The target is the biotin carboxyl carrier protein from Corynebacterium.

Target sequence: MVDVCAPFAGVIRWEVAANDAVATGQTIGVVEAVKLEAPVVAPCPGTIAELLAGEFSDVEGGQLLARISPSASEGE

Starting nanobody, numbered sequentially along the chain: QVQLVESGGGLVQPRGSLRLSCAASGFTESIFYISWYRQAPGKEREMVSTIYFFVDATNYSDSVKGRFTISRDNAKNTVYLHMNSLKPEDTAVYYCNAVTRGGQPWGQGTQVTVSS

Backbone model:
């Protein structure tokens, strides 16, 4: 499992759902603050295992947002 | 409009150490976070570690926790990856990537080779 965290406090918008396939660097969501939007990107190719924050919910900086189950995992 | 240049790669013996550098230039105020990724031959590129610029937080993949440390020097606009207890499995091209307001630029990569 690989964790994806919020870059700062804001509101999360998702572009993917649980069980969706993702590629490294693919934008999976956006965290919005006042006049700032930061993409949240997939750290590896794989599948969205969990989305741990609800769509449009408030998140804190550093908060765990999603977990990715890597495809072609090398036994980590 | 952000440019990244990696350096510090090389050949190292198992259980050795290296420090990689990711020097950022241009509109560095736009950077939200920088990640180190690696790509071994025949494998997909994968995240190794991330440092967030707006909060005091870092993240590591399970394969490197306890062995690698990410840090930054704001005065030099540089992010470091301190690699210890290196294994042959760590052999890869290491890339840094920034997520910014204006895009998600990549560096050109630096080769790390851990001989067996």
């Amino acid at each position: 499992m690989v964790d994806v965290c919020a870059p700062f406090a804001g509101v999360i918008r998702w572009e993917v759902a649980a069980n969706d396939a993702v590629a490294t660097g693919q934008t999976i969501g956006v965290v919005e603050a006042v006049k700032l939007e930061a993409p949240v990107v997939a750290p590896c190719p794989g599948t969205i295992a969990e989305l741990l924050a609800g769509e449009f919910s408030d998140v804190e900086g550093g908060q765990l947002l999603a977990r990715i189950s890597p495809s072609a995992s090398e036994g980590e | 409009q952000v440019q990244l240049v990696e350096s510090g790669g090389g050949l190292v013996q198992p259980r050795g150490s290296l420090r990689l550098s990711c020097a950022a230039s241009g509109f560095t105020e736009s950077i939200f976070y920088i990640s180190w990724y690696r790509q071994a031959p025949g494998k997909e590129r994968e995240m190794v570690s991330t440092i967030y610029f707006f909060v005091d937080a870092t993240n590591y993949s399970d394969s490197v926790k306890g062995r690698f440390t990410i840090s930054r020097d704001n005065a030099k606009n540089t992010v470091y990856l301190h690699m210890n207890s290196l294994k042959p499995e760590d052999t890869a091209v290491y890339y840094c990537n920034a997520v910014t307001r204006g895009g998600q630029p990549w560096g050109q990569g630096t080769q790390v080779t851990v001989s067996s």

All structures and binding effects here are computed and would need confirming by experiment.

## Position 57

For the A57M mutant, the interface is predicted to bind better. Ala57, in the nanobody's CDR2, only grazes the target's Gly62, whereas methionine rests against both Gly62 and Cys5. Its long, flexible, nonpolar side chain probably covers surface that a methyl group cannot reach. A57M becomes the running best.

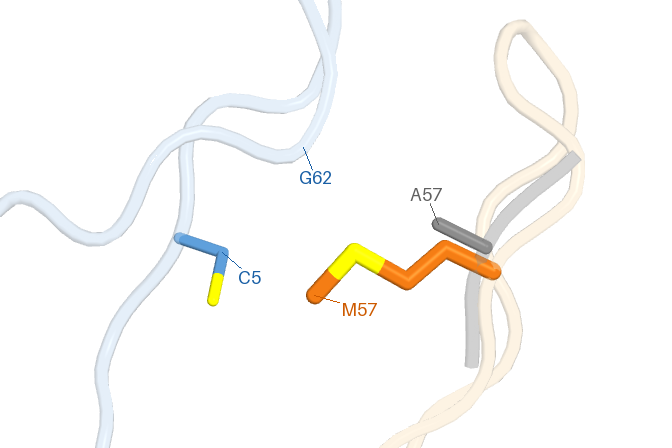
A57M beside Cys5 and Gly62, with the old side chain in gray, the new one in orange and target residues in blue. Only one of the repeated predictions is pictured each time, with dashes for its possible hydrogen bonds; the text counts only contacts that most of the models share.

## Position 104

The model suggests that Q104N leaves affinity lower than before. Gln104 in CDR3 hydrogen-bonds to the target's Thr27. Asparagine offers the same amide on a shorter stem and merely brushes the target's Pro39 and Val41, so the likely problem is reach. Gln104 stays.

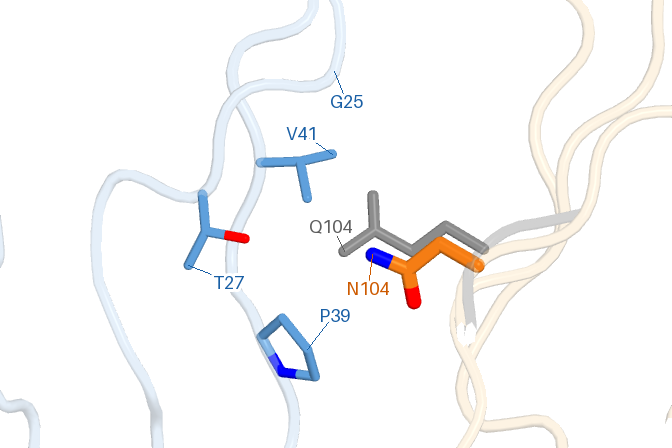
Q104N with the target's Gly25, Thr27, Pro39 and Val41.

## Positions 54 and 59

Grafting F54S and N59G onto the running best greatly loosens its predicted grip. In CDR2, Phe54 lies against the target's Phe8, while Asn59 sits lightly by the target's Asp3 and Cys5. The mutant has no reliable binding pose. Serine gives up an aromatic contact and glycine makes the backbone more flexible, but their effects cannot be separated here. Neither is kept.

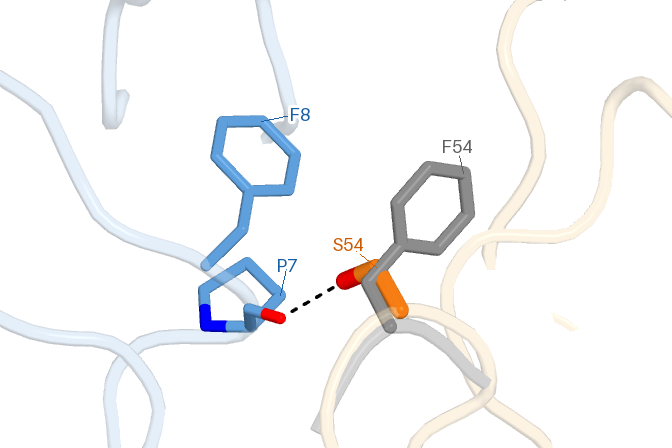
F54S with the target's Pro7 and Phe8.

## Position 33

With Y33F, predicted affinity worsens sharply. Tyr33 in CDR1 presses against the target's Pro7 and hydrogen-bonds to the backbone of its Pro39. Phenylalanine keeps the ring but lacks the hydroxyl, and the model can no longer place the nanobody with confidence. That suggests the hydrogen bond helps anchor it, and tyrosine stays.

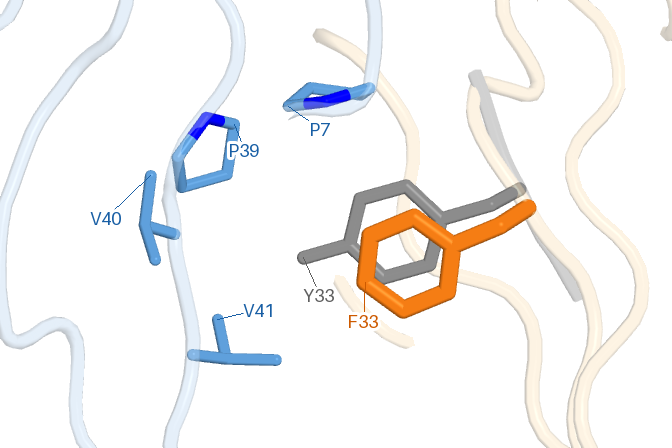
Y33F with the target's Pro7, Pro39, Val40 and Val41.

## Position 28

In the T28V mutant, computed binding is enhanced. This CDR1 substitution trades a hydroxyl for a methyl group, but neither residue makes lasting contact with the target, so the contacts do not explain the gain. T28V joins A57M in the running best.

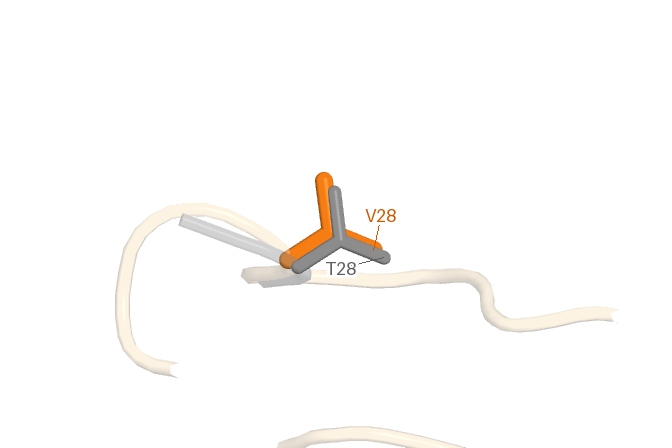
T28V, with no target residue near enough to draw.

## Positions 33 and 55

The Y33S and V55D mutant is predicted to be a far worse binder than the running best, and it has no dependable pose. Serine has a hydroxyl but is probably too short to replace Tyr33 at the target's Pro7 and Pro39. Aspartate puts a charge where Val55 in CDR2 makes a nonpolar contact with the target's Gly61. Either could be costly, and both are dropped.

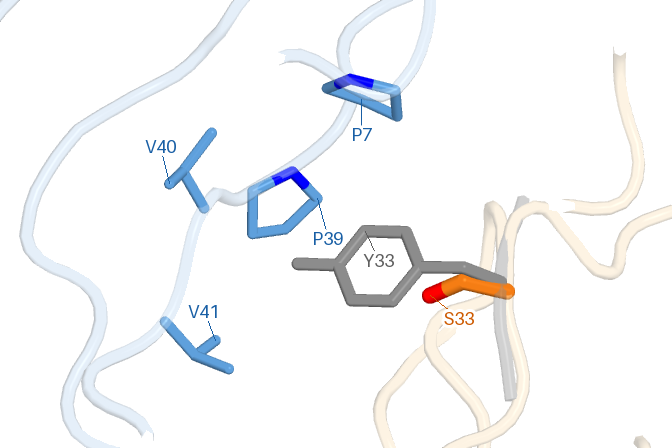
Y33S laid onto the earlier design's pose, with the target's Pro7, Pro39, Val40 and Val41.

## Positions 32 and 52

With F32H and Y52N together, the modelled interface binds much worse. Phe32 in CDR1 nestles among the target's Phe8, Leu36, Glu37 and Ala38, and Tyr52 in CDR2 leans on its Pro7. The mutant adopts a different pose, with His32 just skimming the target's Cys5 and Asn52 its Val41. Smaller, more polar residues apparently cannot hold the original arrangement, though neither can be singled out. Both aromatics stay.

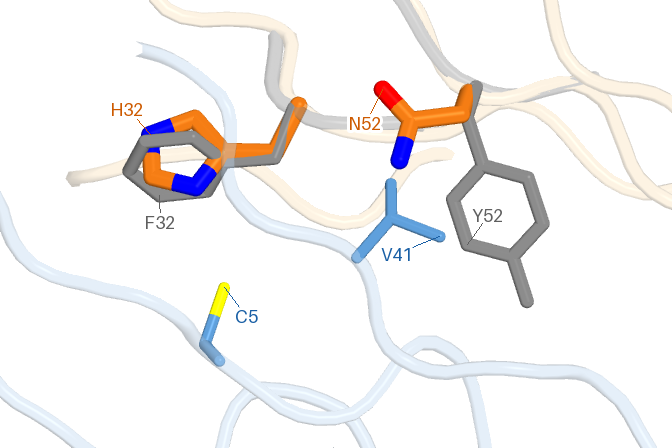
F32H and Y52N with the old binder laid onto the new pose, beside the target's Cys5 and Val41.

## Position 54

The model suggests that F54L lowers affinity. Leucine still meets the target's Phe8, so the contact survives in some form. A flat ring probably fits that aromatic neighbor better than a smaller, branched side chain does. Phe54 is retained.

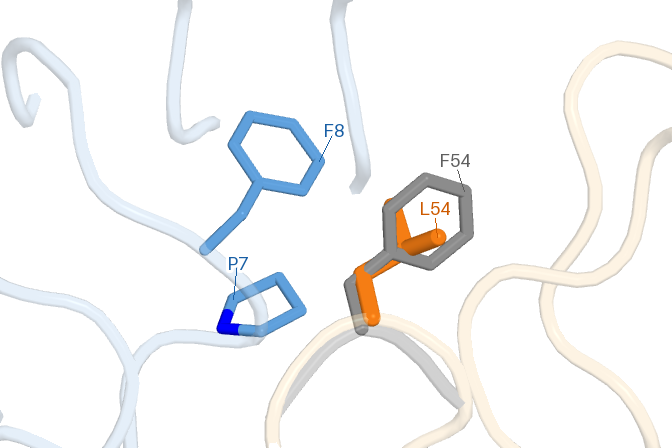
F54L with the target's Pro7 and Phe8.

## Position 29

Grafting E29D onto the running best leaves its predicted grip about the same. Neither acid makes a stable contact with the target from this CDR1 position, and shortening the side chain preserves the charge. With no clear gain, Glu29 stays.

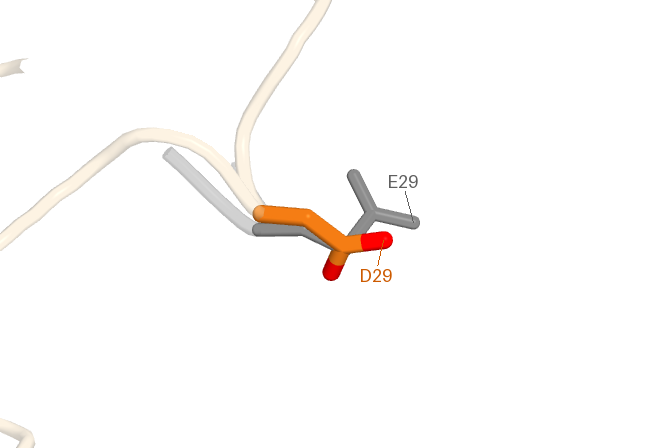
E29D, with no target residue near enough to draw.

## Positions 32 and 33

With F32K and Y33R, predicted affinity falls steeply, and no trustworthy pose emerges. Two flexible, positively charged side chains replace the rings that cover the target's Pro7, Phe8 and Leu36 to Ala38. Although the target's Glu37 could offer a charge partner, this patch is mostly nonpolar and probably makes burying charges expensive. The pair is discarded.

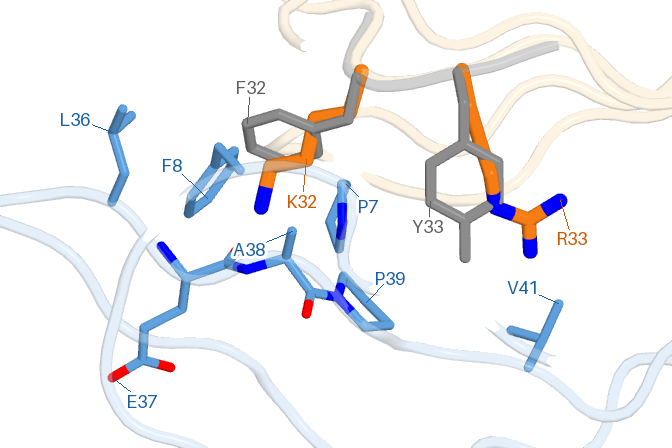
F32K and Y33R laid onto the earlier design's pose, with the target's Pro7, Phe8, Leu36 to Pro39 and Val41.

## Position 32

In the F32N mutant, computed binding is greatly diminished. Changing Phe32 alone is enough to leave the pose uncertain. A small polar amide presumably cannot fill the ring's place among the target's Phe8, Leu36, Glu37 and Ala38, which also fits the results with histidine and lysine. Phe32 stays.

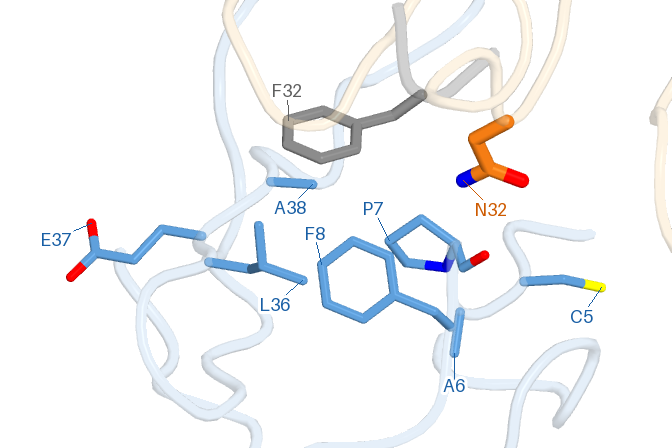
F32N with the target's Cys5 to Phe8 and Leu36 to Ala38.

## Position 59

The N59D mutant is expected to bind far worse than the running best. Asn59 has only glancing contact with the target's Asp3 and Cys5, and aspartate keeps just the one with Asp3. That brings two negative charges together, so repulsion is a plausible cause. A new contact between the nanobody's Phe32 and the target's Pro39 does not make up the loss, and Asn59 remains.

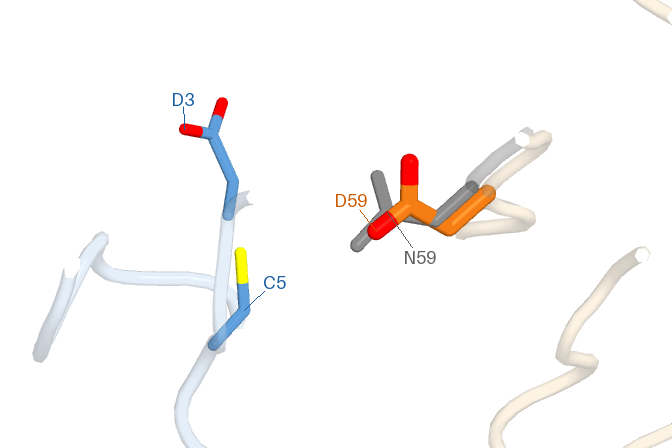
N59D with the target's Asp3 and Cys5.

## Positions 55 and 101

With V55I and R101E together, the interface is predicted to bind far better. Isoleucine keeps valine's contact with the target's Gly61 and, being one carbon larger, also reaches its Pro7. In CDR3, Arg101 lies against the target's Leu36, which glutamate hardly meets. The added nonpolar packing is an appealing explanation, but this mutant alone cannot divide the credit. Both substitutions enter the running best.

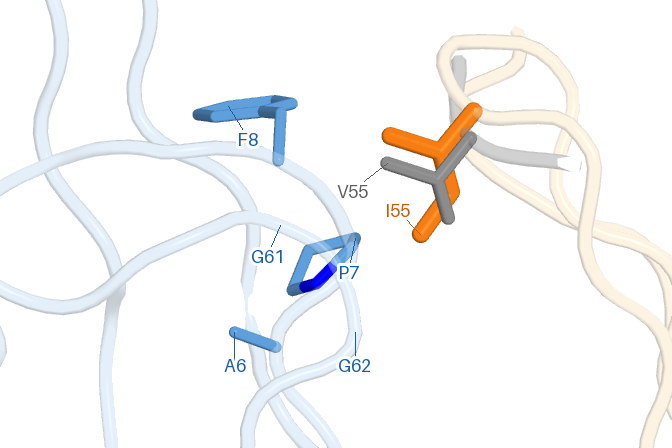
V55I with the target's Ala6, Pro7, Phe8, Gly61 and Gly62.

## Positions 33 and 55

The model suggests that Y33F with I55V leaves affinity far lower than before, and it settles on no convincing pose. The pair removes the hydroxyl that likely bonds to the target's Pro39 backbone and shortens a side chain that meets its Pro7. Y33F was already damaging alone, so this says little about position 55. Neither is adopted.

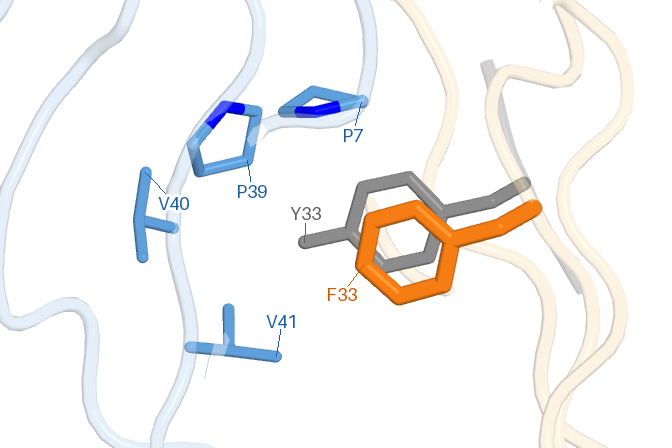
Y33F with the target's Pro7, Pro39, Val40 and Val41.

## Position 33

Grafting Y33L onto the running best loosens its predicted grip. Leucine keeps neither tyrosine's packing against the target's Pro7 nor its hydrogen bond to Pro39, and it finds no steady partner of its own.

The effects spread to the nanobody's framework: Glu44 loses its contact with the target's Pro45, and Arg45 and Met47 lose backbone hydrogen bonds to the target's Thr24 and Pro43. In exchange, the nanobody's Tyr37 bonds to the Pro43 backbone, and its Gln104 packs against and bonds to the target's Gly25. These new contacts may explain why the loss is milder than with phenylalanine. Tyr33 stays.

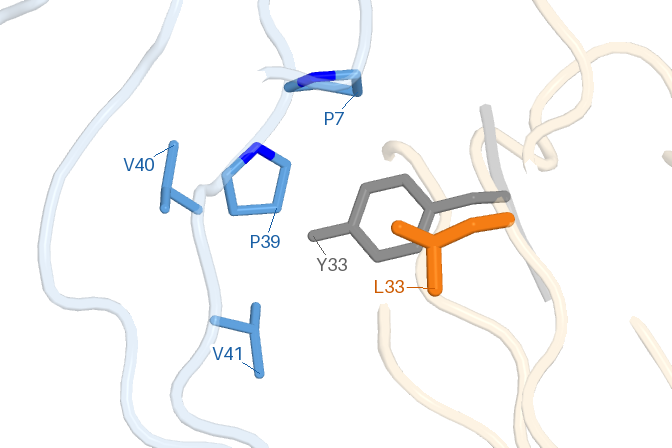
Y33L with the target's Pro7, Pro39, Val40 and Val41.

## Position 55

With I55V alone, predicted affinity worsens greatly. Valine still touches the target's Gly61 but no longer reaches its Pro7. Because the nanobody's Glu101 remains in place, this mutant isolates position 55 and suggests that isoleucine supplies much of the earlier joint gain. Ile55 is kept.

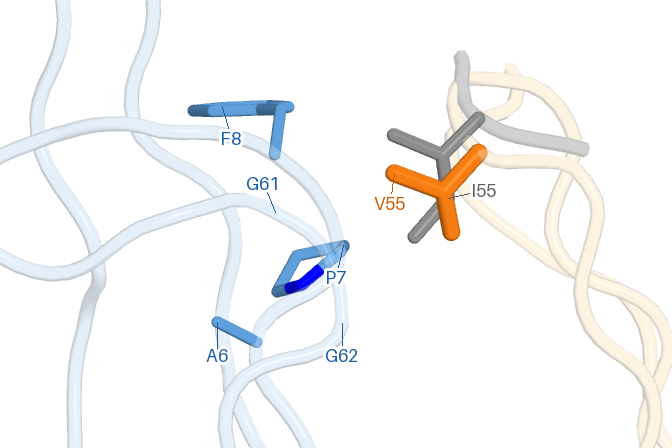
I55V with the target's Ala6, Pro7, Phe8, Gly61 and Gly62.

## What this target wants

The best design carries T28V, V55I, A57M and R101E. It is predicted to bind far better than the starting nanobody, with a confidently modelled interface.

Its sequence: QVQLVESGGGLVQPRGSLRLSCAASGFVESIFYISWYRQAPGKEREMVSTIYFFIDMTNYSDSVKGRFTISRDNAKNTVYLHMNSLKPEDTAVYYCNAVTEGGQPWGQGTQVTVSS

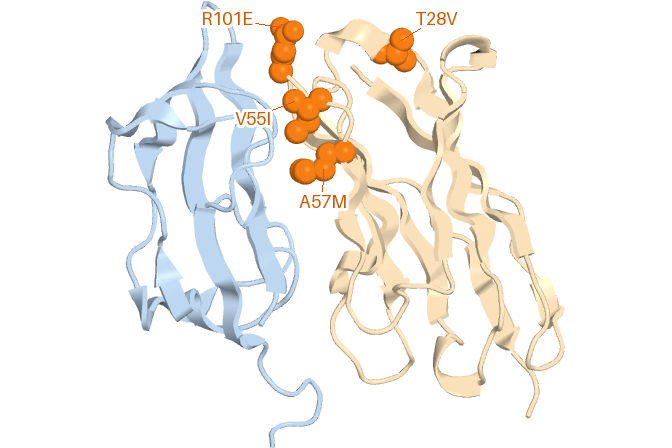
The whole final complex, with the target in pale blue, the nanobody in pale orange and side chains that differ from the start as orange spheres.

The predictions favor a cluster of aromatic side chains around the target's Pro7, Phe8 and Leu36 to Pro39. The nanobody's Phe32 and Phe54 both meet Phe8 and Leu36, while its Tyr33 and Tyr52 lie against Pro7. At position 33, only tyrosine among the residues tried supplies both that packing and the hydrogen bond to the Pro39 backbone.

Next to this cluster, the model prefers nonpolar side chains with enough reach: Ile55 for the target's Pro7 and Gly61, and Met57 for its Cys5 and Gly62. It also favors the longer amide of Gln104 for the target's Thr27, and neutral Asn59 near its Asp3. Val28 helps for reasons the contacts leave open, and Glu101 has no established benefit of its own.

The rest of the interface goes untested. The nanobody's Val99 covers the target's Pro39 and Val41, and framework residues Tyr37, Glu44, Arg45 and Met47 hold the target's Thr24, Pro43 and Pro45.

The predictions argue against replacing the aromatics with small, polar or charged residues, removing the Tyr33 hydroxyl, shortening side chains 55 or 104, and placing an acid beside the target's Asp3.